The target is a putative beta-lactamase-inhibitor-like, PepSY-like domain from Duncaniella dubosii: MTGASSYDVLFASGLEIDFDADGNWTDVDAPRGKVLPAGIVPLEIEEQLPDLSTTTGVNEISRDIYGYELELINGQELAFDTTYKFLGFLD

The starting binder is a 117-residue nanobody: EVQLVESGGGLVQPGGSLRLSCAASGGTEPIRRMGWFRQAPGKEREFVAAIKTKGGSTAYADSVKGRFTISADNSKNTAYLQMNSLKPEDTAVYYCAKLFARLVTDWGQGTLVTVSS

The site is an acid-rich set of target strands carrying Asp27, Asp29, Glu60, Asp64, Glu69 and Glu77. Nearby loops supply greasier surfaces at Met1, Ile65, Tyr66 and Leu90. The nanobody approaches mainly through its three binding loops, CDR1, CDR2 and CDR3, and residues are numbered sequentially along each chain.

Every structure and outcome here comes from computation, with nothing measured in a lab. Each mutant is compared with the parent sequence, meaning the best design up to that point.

## Mutant 1: positions 32 and 100

Q: In CDR1, Arg32 forms salt bridges with target Asp27 and Asp64 and hydrogen bonds with the target backbone. In CDR3, Phe100 lies against target Tyr66 through Glu69. Is predicted binding impaired by p.Arg32Trp/p.Phe100Leu?

A: Yes, severely, and no reliable pose emerges. Tryptophan cannot form salt bridges and leucine lacks a flat ring, so either change could be responsible.

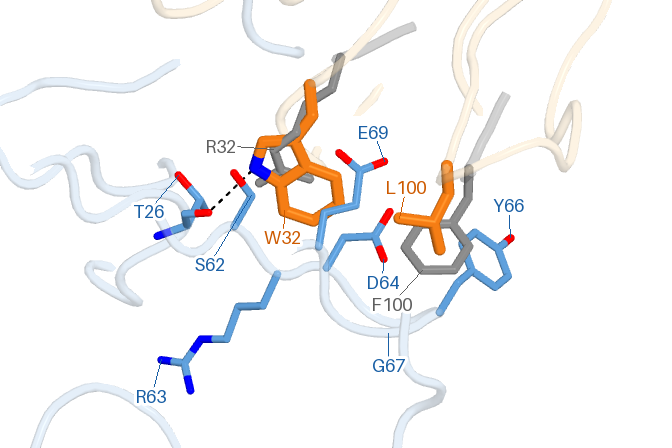
The p.Arg32Trp/p.Phe100Leu changes, with old side chains gray, new ones orange and target residues, including Thr26, Asp64 and Tyr66, blue. Each close-up shows one of several predicted models, with close polar atoms joined by dashes; the description keeps to bonds found in a majority of the models.

## Mutant 2: positions 30 and 33

Q: In CDR1, Pro30 rests on target Thr26, and Arg33 pairs with target Glu69 and Glu77. Is p.Pro30Leu/p.Arg33Phe predicted to bind more tightly than the parent sequence?

A: No, less tightly. Leu30 touches target Thr26 and Asp27, and Phe33 meets Glu69 and Leu90. That packing probably cannot repay the lost salt bridges at 33, and binder Arg32 also loses its hydrogen bonds to the target backbone.

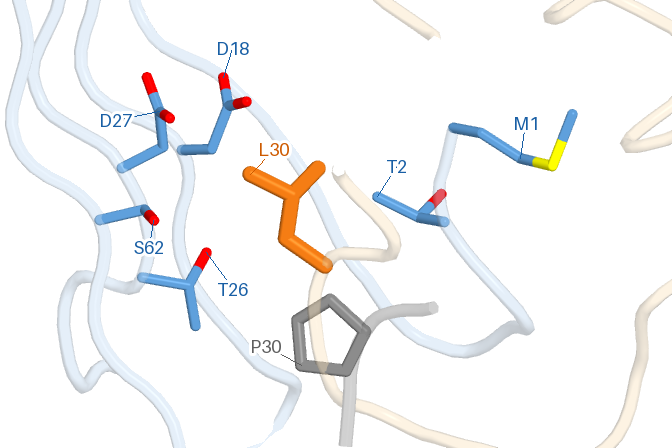
The p.Pro30Leu change with target Thr26 and Asp27.

## Mutant 3: positions 30 and 54

Q: Pro30 touches target Thr26, while CDR2's Lys54 pairs with target Asp29. Is p.Pro30Asp/p.Lys54His expected to hold on as well as before?

A: No, less well, and its pose is uncertain. Adding an acid and swapping lysine for mostly neutral histidine both plausibly work against an acidic surface.

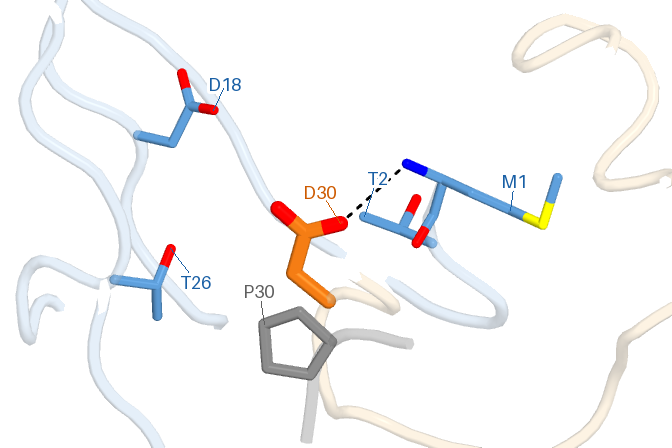
The p.Pro30Asp change with target Met1, Asp18 and Thr26.

## Mutant 4: positions 34 and 105

Q: CDR1's Met34 contacts target Met1, and CDR3's Thr105 contacts target Tyr66. How does p.Met34Lys/p.Thr105Ile alter modelled recognition?

A: It worsens. Ile105 keeps the Tyr66 contact, but Lys34 finds no lasting partner and binder Ile31 lets go of target Met1. Position 34 usually points into a nanobody's core, where a charge could unsettle the loop.

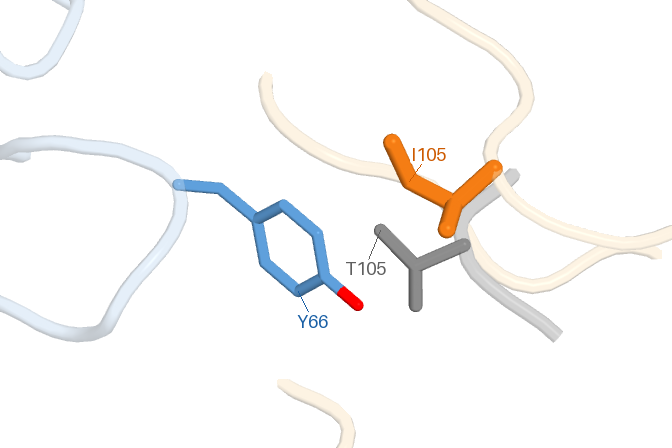
The p.Thr105Ile change with target Tyr66.

## Mutant 5: positions 29 and 101

Q: CDR1's Glu29 touches target Ile65 but sits near the like-charged Asp64. CDR3's Ala101 touches target Leu90 and hydrogen-bonds through its backbone to Glu69. Is predicted binding impaired by p.Glu29Gly/p.Ala101His?

A: Yes. His101 adds contacts with target Ala79, Leu87 and Gly88, while Gly29 sheds the repulsion but loses Ile65. The contacts leave the decline unexplained, though glycine may loosen CDR1.

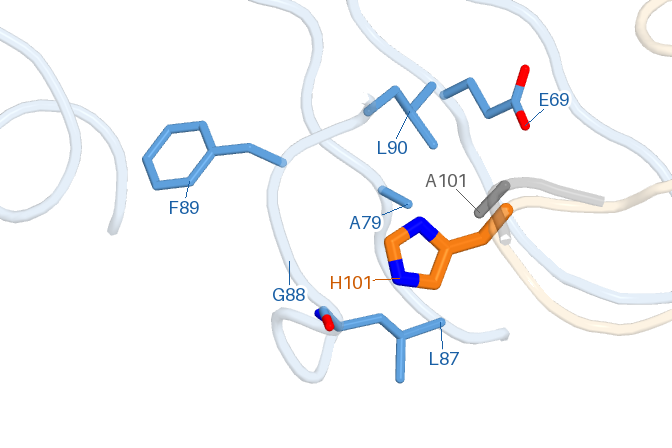
The p.Ala101His change with target Glu69, Ala79, Leu87 and Leu90.

## Mutant 6: positions 34 and 102

Q: Met34 leans on target Met1, and CDR3's Arg102 only grazes target Phe89 through Asp91. Should p.Met34His/p.Arg102Ser bind more tightly in the model?

A: No, less tightly, with no dependable pose. A polar residue at 34 is again a suspect, though the serine may contribute.

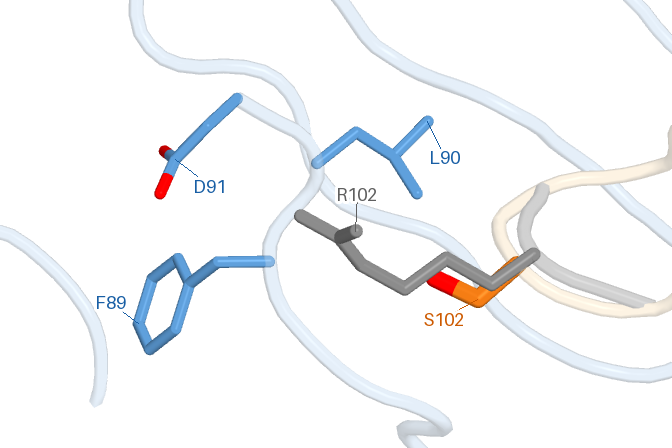
The p.Arg102Ser change with target Phe89, Leu90 and Asp91.

## Mutant 7: positions 29 and 102

Q: Glu29 sits by target Asp64 and Ile65, and Arg102 skims the target's tail. Is p.Glu29Gln/p.Arg102Gly predicted to hold on as well as before?

A: Yes, about as well, and the parent sequence stays. Gln29 hydrogen-bonds to target Asp20, Gly102 brushes Leu90, and binder Arg32 trades Asp64 for Glu60 and Glu69. Arginine appears dispensable at 102, at least in this pairing.

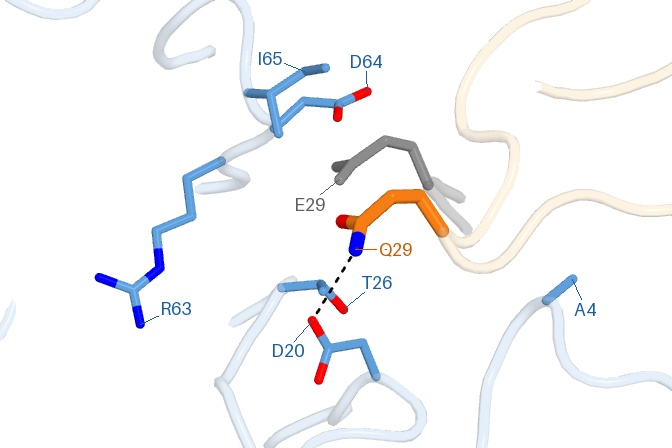
The p.Glu29Gln change with target Asp20, Asp64 and Ile65.

## Mutant 8: positions 33 and 100

Q: Arg33 bridges target Glu69 and Glu77, and Phe100 covers target Tyr66 through Glu69. What does p.Arg33Tyr/p.Phe100Met do to predicted recognition?

A: It worsens sharply, leaving no trustworthy pose. A well-placed charge and an aromatic ring go together, so their costs cannot be separated.

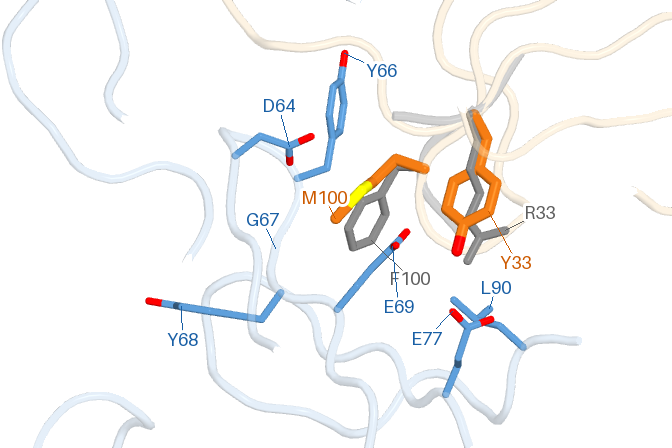
The p.Arg33Tyr/p.Phe100Met changes, laid onto the parent's pose, with target Tyr66, Glu69 and Glu77.

## Mutant 9: positions 26 and 33

Q: CDR1's Gly26 lightly touches target Gly3 and Ala4, and Arg33 pairs with two target glutamates. Is modelled binding impaired by p.Gly26Asp/p.Arg33Met?

A: Yes, greatly, and the pose is unresolved. Both changes make the binder more negative, which likely suits this site poorly.

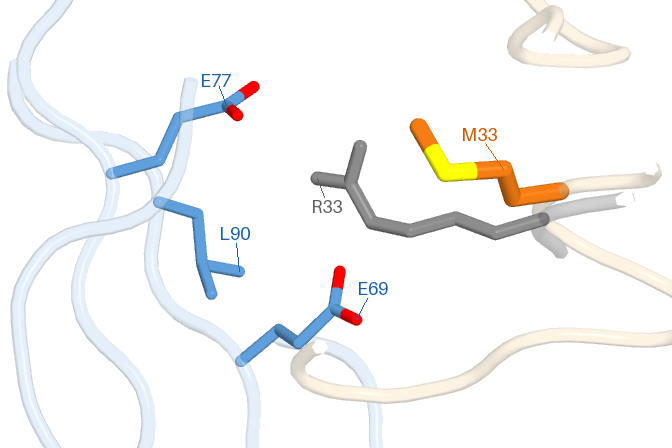
The p.Arg33Met change with target Glu69, Glu77 and Leu90.

## Mutant 10: positions 26 and 54

Q: Gly26 lies near the start of the target chain, and Lys54 pairs with target Asp29. Is p.Gly26His/p.Lys54His expected to bind more tightly?

A: No, less tightly. His26 makes no stable contact, His54 only skirts target Asp29 and Glu60, and binder Arg32 loses Asp64. Weaker charge pairing is a likely cause.

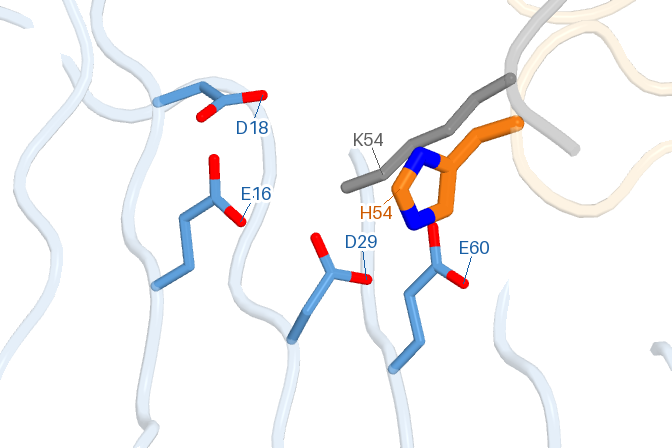
The p.Lys54His change with target Asp29 and Glu60.

## Mutant 11: positions 29 and 105

Q: Glu29 touches target Ile65 beside Asp64, and Thr105 touches target Tyr66. Does p.Glu29Tyr/p.Thr105Val hold on as well in the model?

A: Yes, and even better, so it becomes the parent sequence. Tyr29 spreads across target Thr26, Arg63, Asp64 and Ile65, Val105 keeps Tyr66, and binder Lys98 gains a salt bridge to Asp64. Glycine and glutamine also removed the charge at 29, in mutants that gained nothing, so the ring's packing may be what counts. Valine's share is unknown.

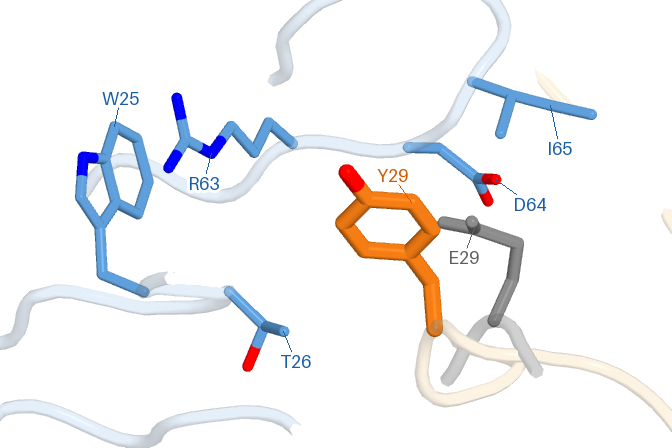
The p.Glu29Tyr change with target Thr26, Arg63, Asp64 and Ile65.

## Mutant 12: positions 27 and 32

Q: CDR1's Gly27 makes a backbone hydrogen bond with target Ala4. Arg32 engages target Asp27, Ser62 and the backbone of Thr26 and Arg63. How does p.Gly27Thr/p.Arg32Thr alter predicted recognition?

A: It becomes far worse. Both threonines make only glancing contact, the pose shifts, and binder Tyr29 loses most of its packing. Threonine is probably too short, as well as uncharged, to do Arg32's job.

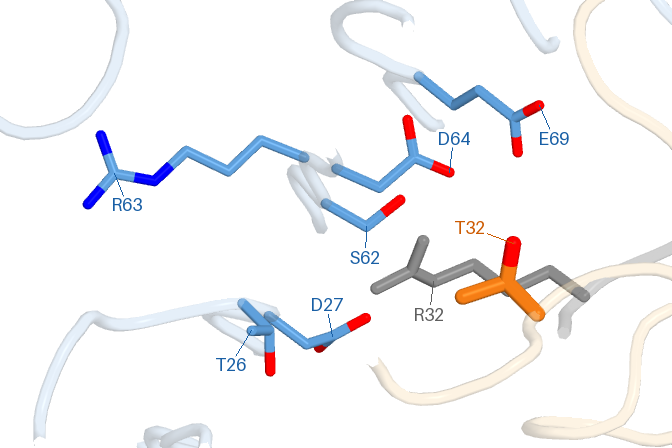
The p.Arg32Thr change with target Thr26, Asp27, Ser62 and Arg63.

## Mutant 13: positions 33 and 102

Q: Arg33 pairs with target Glu69 and Glu77. Arg102 now hydrogen-bonds to target Phe89's backbone, and both touch Leu90. Is predicted binding impaired by p.Arg33Lys/p.Arg102Ile?

A: Yes, heavily. Lys33 has no consistent partner, and Ile102 loses the hydrogen bond. Charge alone may not suffice at 33, where arginine's longer, forked tip can span two acids.

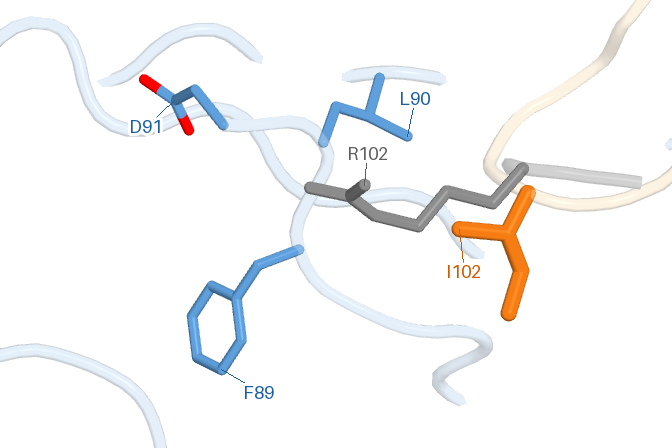
The p.Arg102Ile change with target Phe89, Leu90 and Asp91.

## Mutant 14: positions 29 and 30

Q: Tyr29 covers target Thr26 and Arg63 through Ile65, and Pro30 also touches Thr26. Is p.Tyr29Lys/p.Pro30Gly predicted to bind more tightly?

A: No, less tightly. Lys29 reaches target Thr26, Arg63 and Asp64, but forms no salt bridge and misses Ile65. Gly30 leaves Thr26. Lost packing and a floppier loop seem to outweigh the added positive charge.

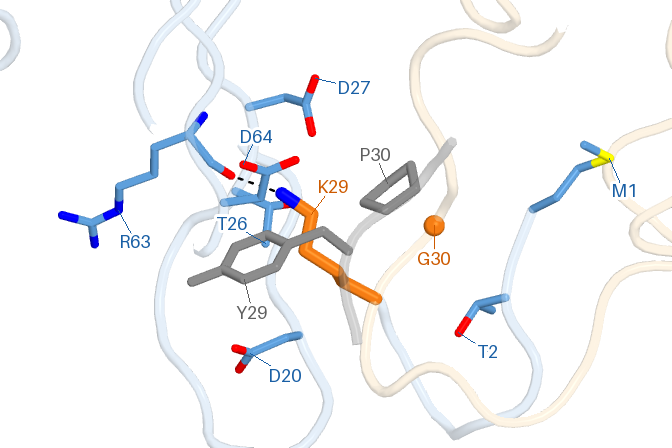
The p.Tyr29Lys/p.Pro30Gly changes with target Thr26, Arg63 and Asp64.

## Mutant 15: positions 31 and 100

Q: CDR1's Ile31 packs and pairs backbones with target Met1. Phe100 touches target Asp64, Tyr66 through Glu69, and Leu87. Is p.Ile31Phe/p.Phe100Ile expected to hold on as well?

A: No, far less well, and no convincing pose remains. Phenylalanine may crowd position 31, while branched isoleucine is a poor stand-in for a flat ring.

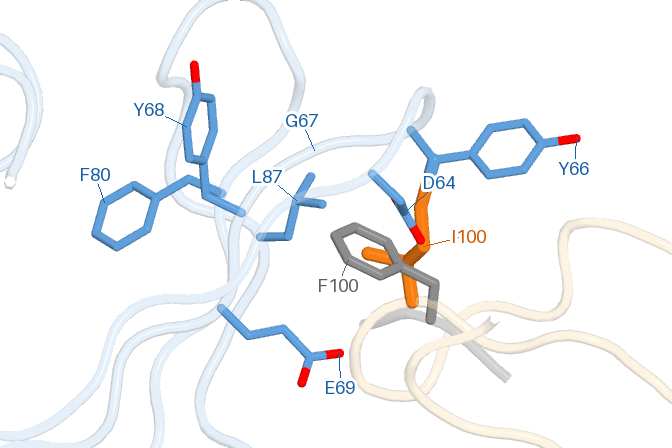
The p.Phe100Ile change with target Asp64, Tyr66 through Glu69, and Leu87.

## Mutant 16: positions 26 and 100

Q: Gly26 grazes target Gly3, and Phe100 lies along the target's Tyr66 to Glu69 stretch. How does p.Gly26Phe/p.Phe100Ile affect modelled recognition?

A: It worsens drastically, again without a reliable pose. Every mutant lacking Phe100 has done this, which points to the ring, although each carried a second change.

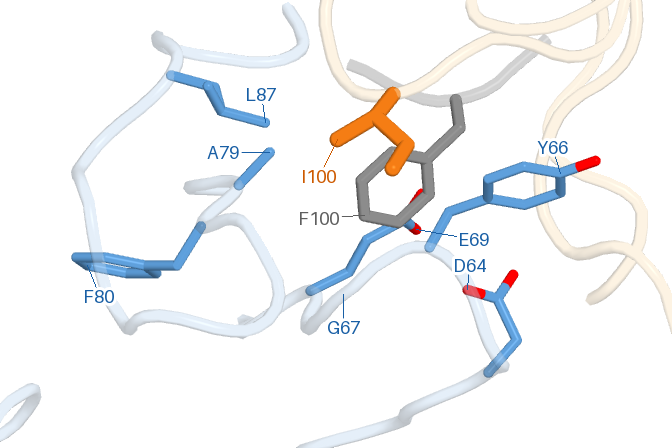
The p.Phe100Ile change with target Tyr66, Gly67, Glu69 and Leu87.

## Mutant 17: positions 52 and 102

Q: CDR2's Lys52 pairs with target Glu71 and Glu77, and Arg102 contacts target Phe89 and Leu90. Is predicted binding impaired by p.Lys52Arg/p.Arg102Asn?

A: Not at all; it is enhanced, and this becomes the parent sequence. Arg52 keeps only target Glu77, which binder Arg33 releases. Asn102 hydrogen-bonds to the backbone of both Phe89 and Asp91, and binder Ala101 regains its bond to Glu69. The compact amide may fit the target's tail well, though either change could drive the gain.

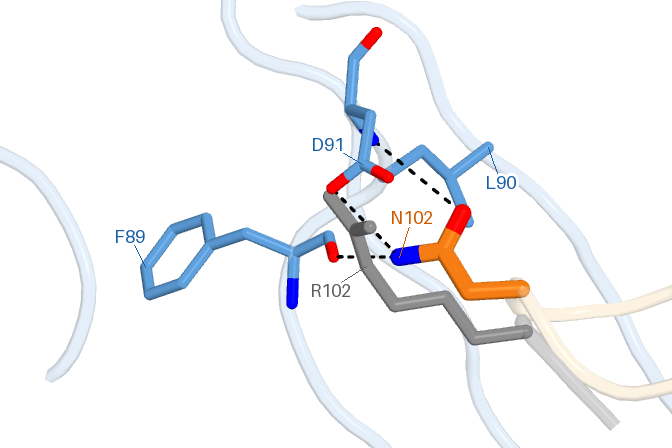
The p.Arg102Asn change with target Phe89, Leu90 and Asp91.

## Mutant 18: positions 29 and 102

Q: Tyr29 lies across target Thr26 and Arg63 through Ile65, and Asn102 bonds to the target's tail. Should p.Tyr29Glu/p.Asn102Ser bind more tightly in the model?

A: No, much less tightly. Glu29 brings back the repulsion with target Asp64, binder Lys98 loses its salt bridge there, and Ser102 makes no sustained contact. Both ends of the interface appear to suffer.

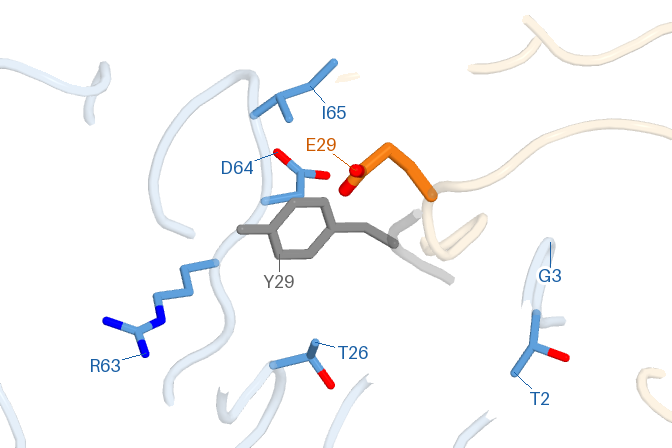
The p.Tyr29Glu change with target Thr26, Arg63, Asp64 and Ile65.

## Mutant 19: positions 31 and 106

Q: In this parent, Ile31 has no steady target partner, and CDR3's Asp106 hydrogen-bonds to target Tyr66. Is p.Ile31Val/p.Asp106Leu predicted to hold on as well?

A: Yes, better still, and both changes are kept. Val31 restores the packing and backbone bond with target Met1. Leu106 has no regular contact, but binder Glu1 settles on target Ile65 and Tyr66, despite nearby Asp64. The smaller valine may seat better, or removing an acid may help.

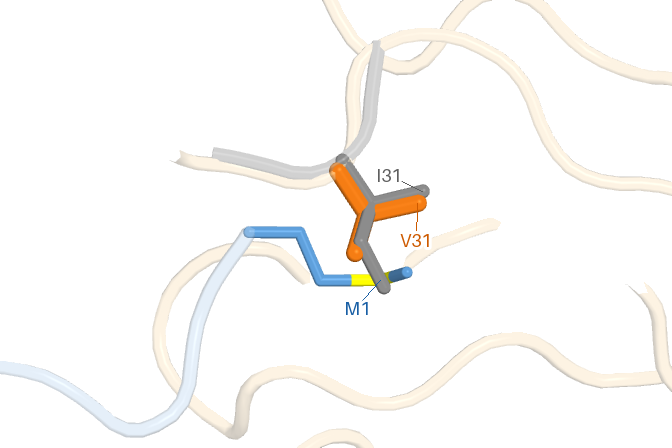
The p.Ile31Val change with target Met1.

## What this target wants

The best design carries p.Glu29Tyr/p.Ile31Val/p.Lys52Arg/p.Arg102Asn/p.Thr105Val/p.Asp106Leu. It has a confidently modelled interface and is predicted to bind far better than the start.

Its sequence is: EVQLVESGGGLVQPGGSLRLSCAASGGTYPVRRMGWFRQAPGKEREFVAAIRTKGGSTAYADSVKGRFTISADNSKNTAYLQMNSLKPEDTAVYYCAKLFANLVVLWGQGTLVTVSS

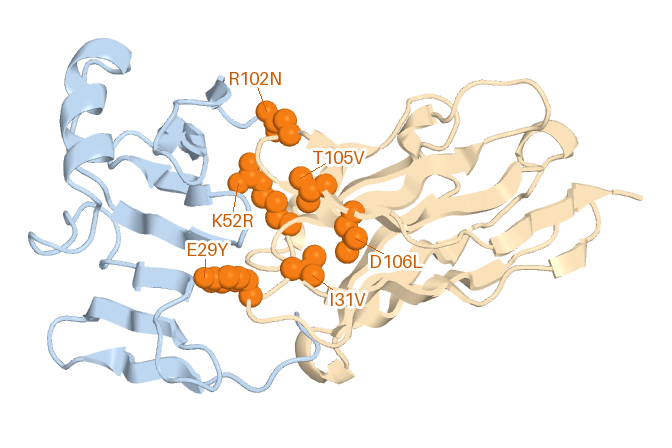
The final complex, with the target pale blue, the binder pale orange and side chains that differ from the start as orange spheres.

Because changes came in pairs, each position's role is an inference. The predictions favor positive side chains that reach specific target acids: binder Arg32 to Asp27 and Asp64, Arg52 to Glu77, Lys54 to Asp29, and Lys98 to Asp64. They also favor keeping Arg33, since every mutant replacing it fares worse, even though it has no clear contact in the final model.

Among those charges, the predictions favor two aromatic rings, binder Tyr29 over target Thr26 and Arg63 through Ile65, and Phe100 along Tyr66 through Glu69. Compact binder residues complete the edges, with Pro30 on target Thr26, Val31 on Met1, Val105 on Tyr66, and Asn102 bonding to the backbone of the target's tail.

In the binder, the predictions argue against acids in CDR1, polar residues at 34, histidine at 54, replacing Gly26 or Gly27, and giving up Arg32 or the ring of Phe100.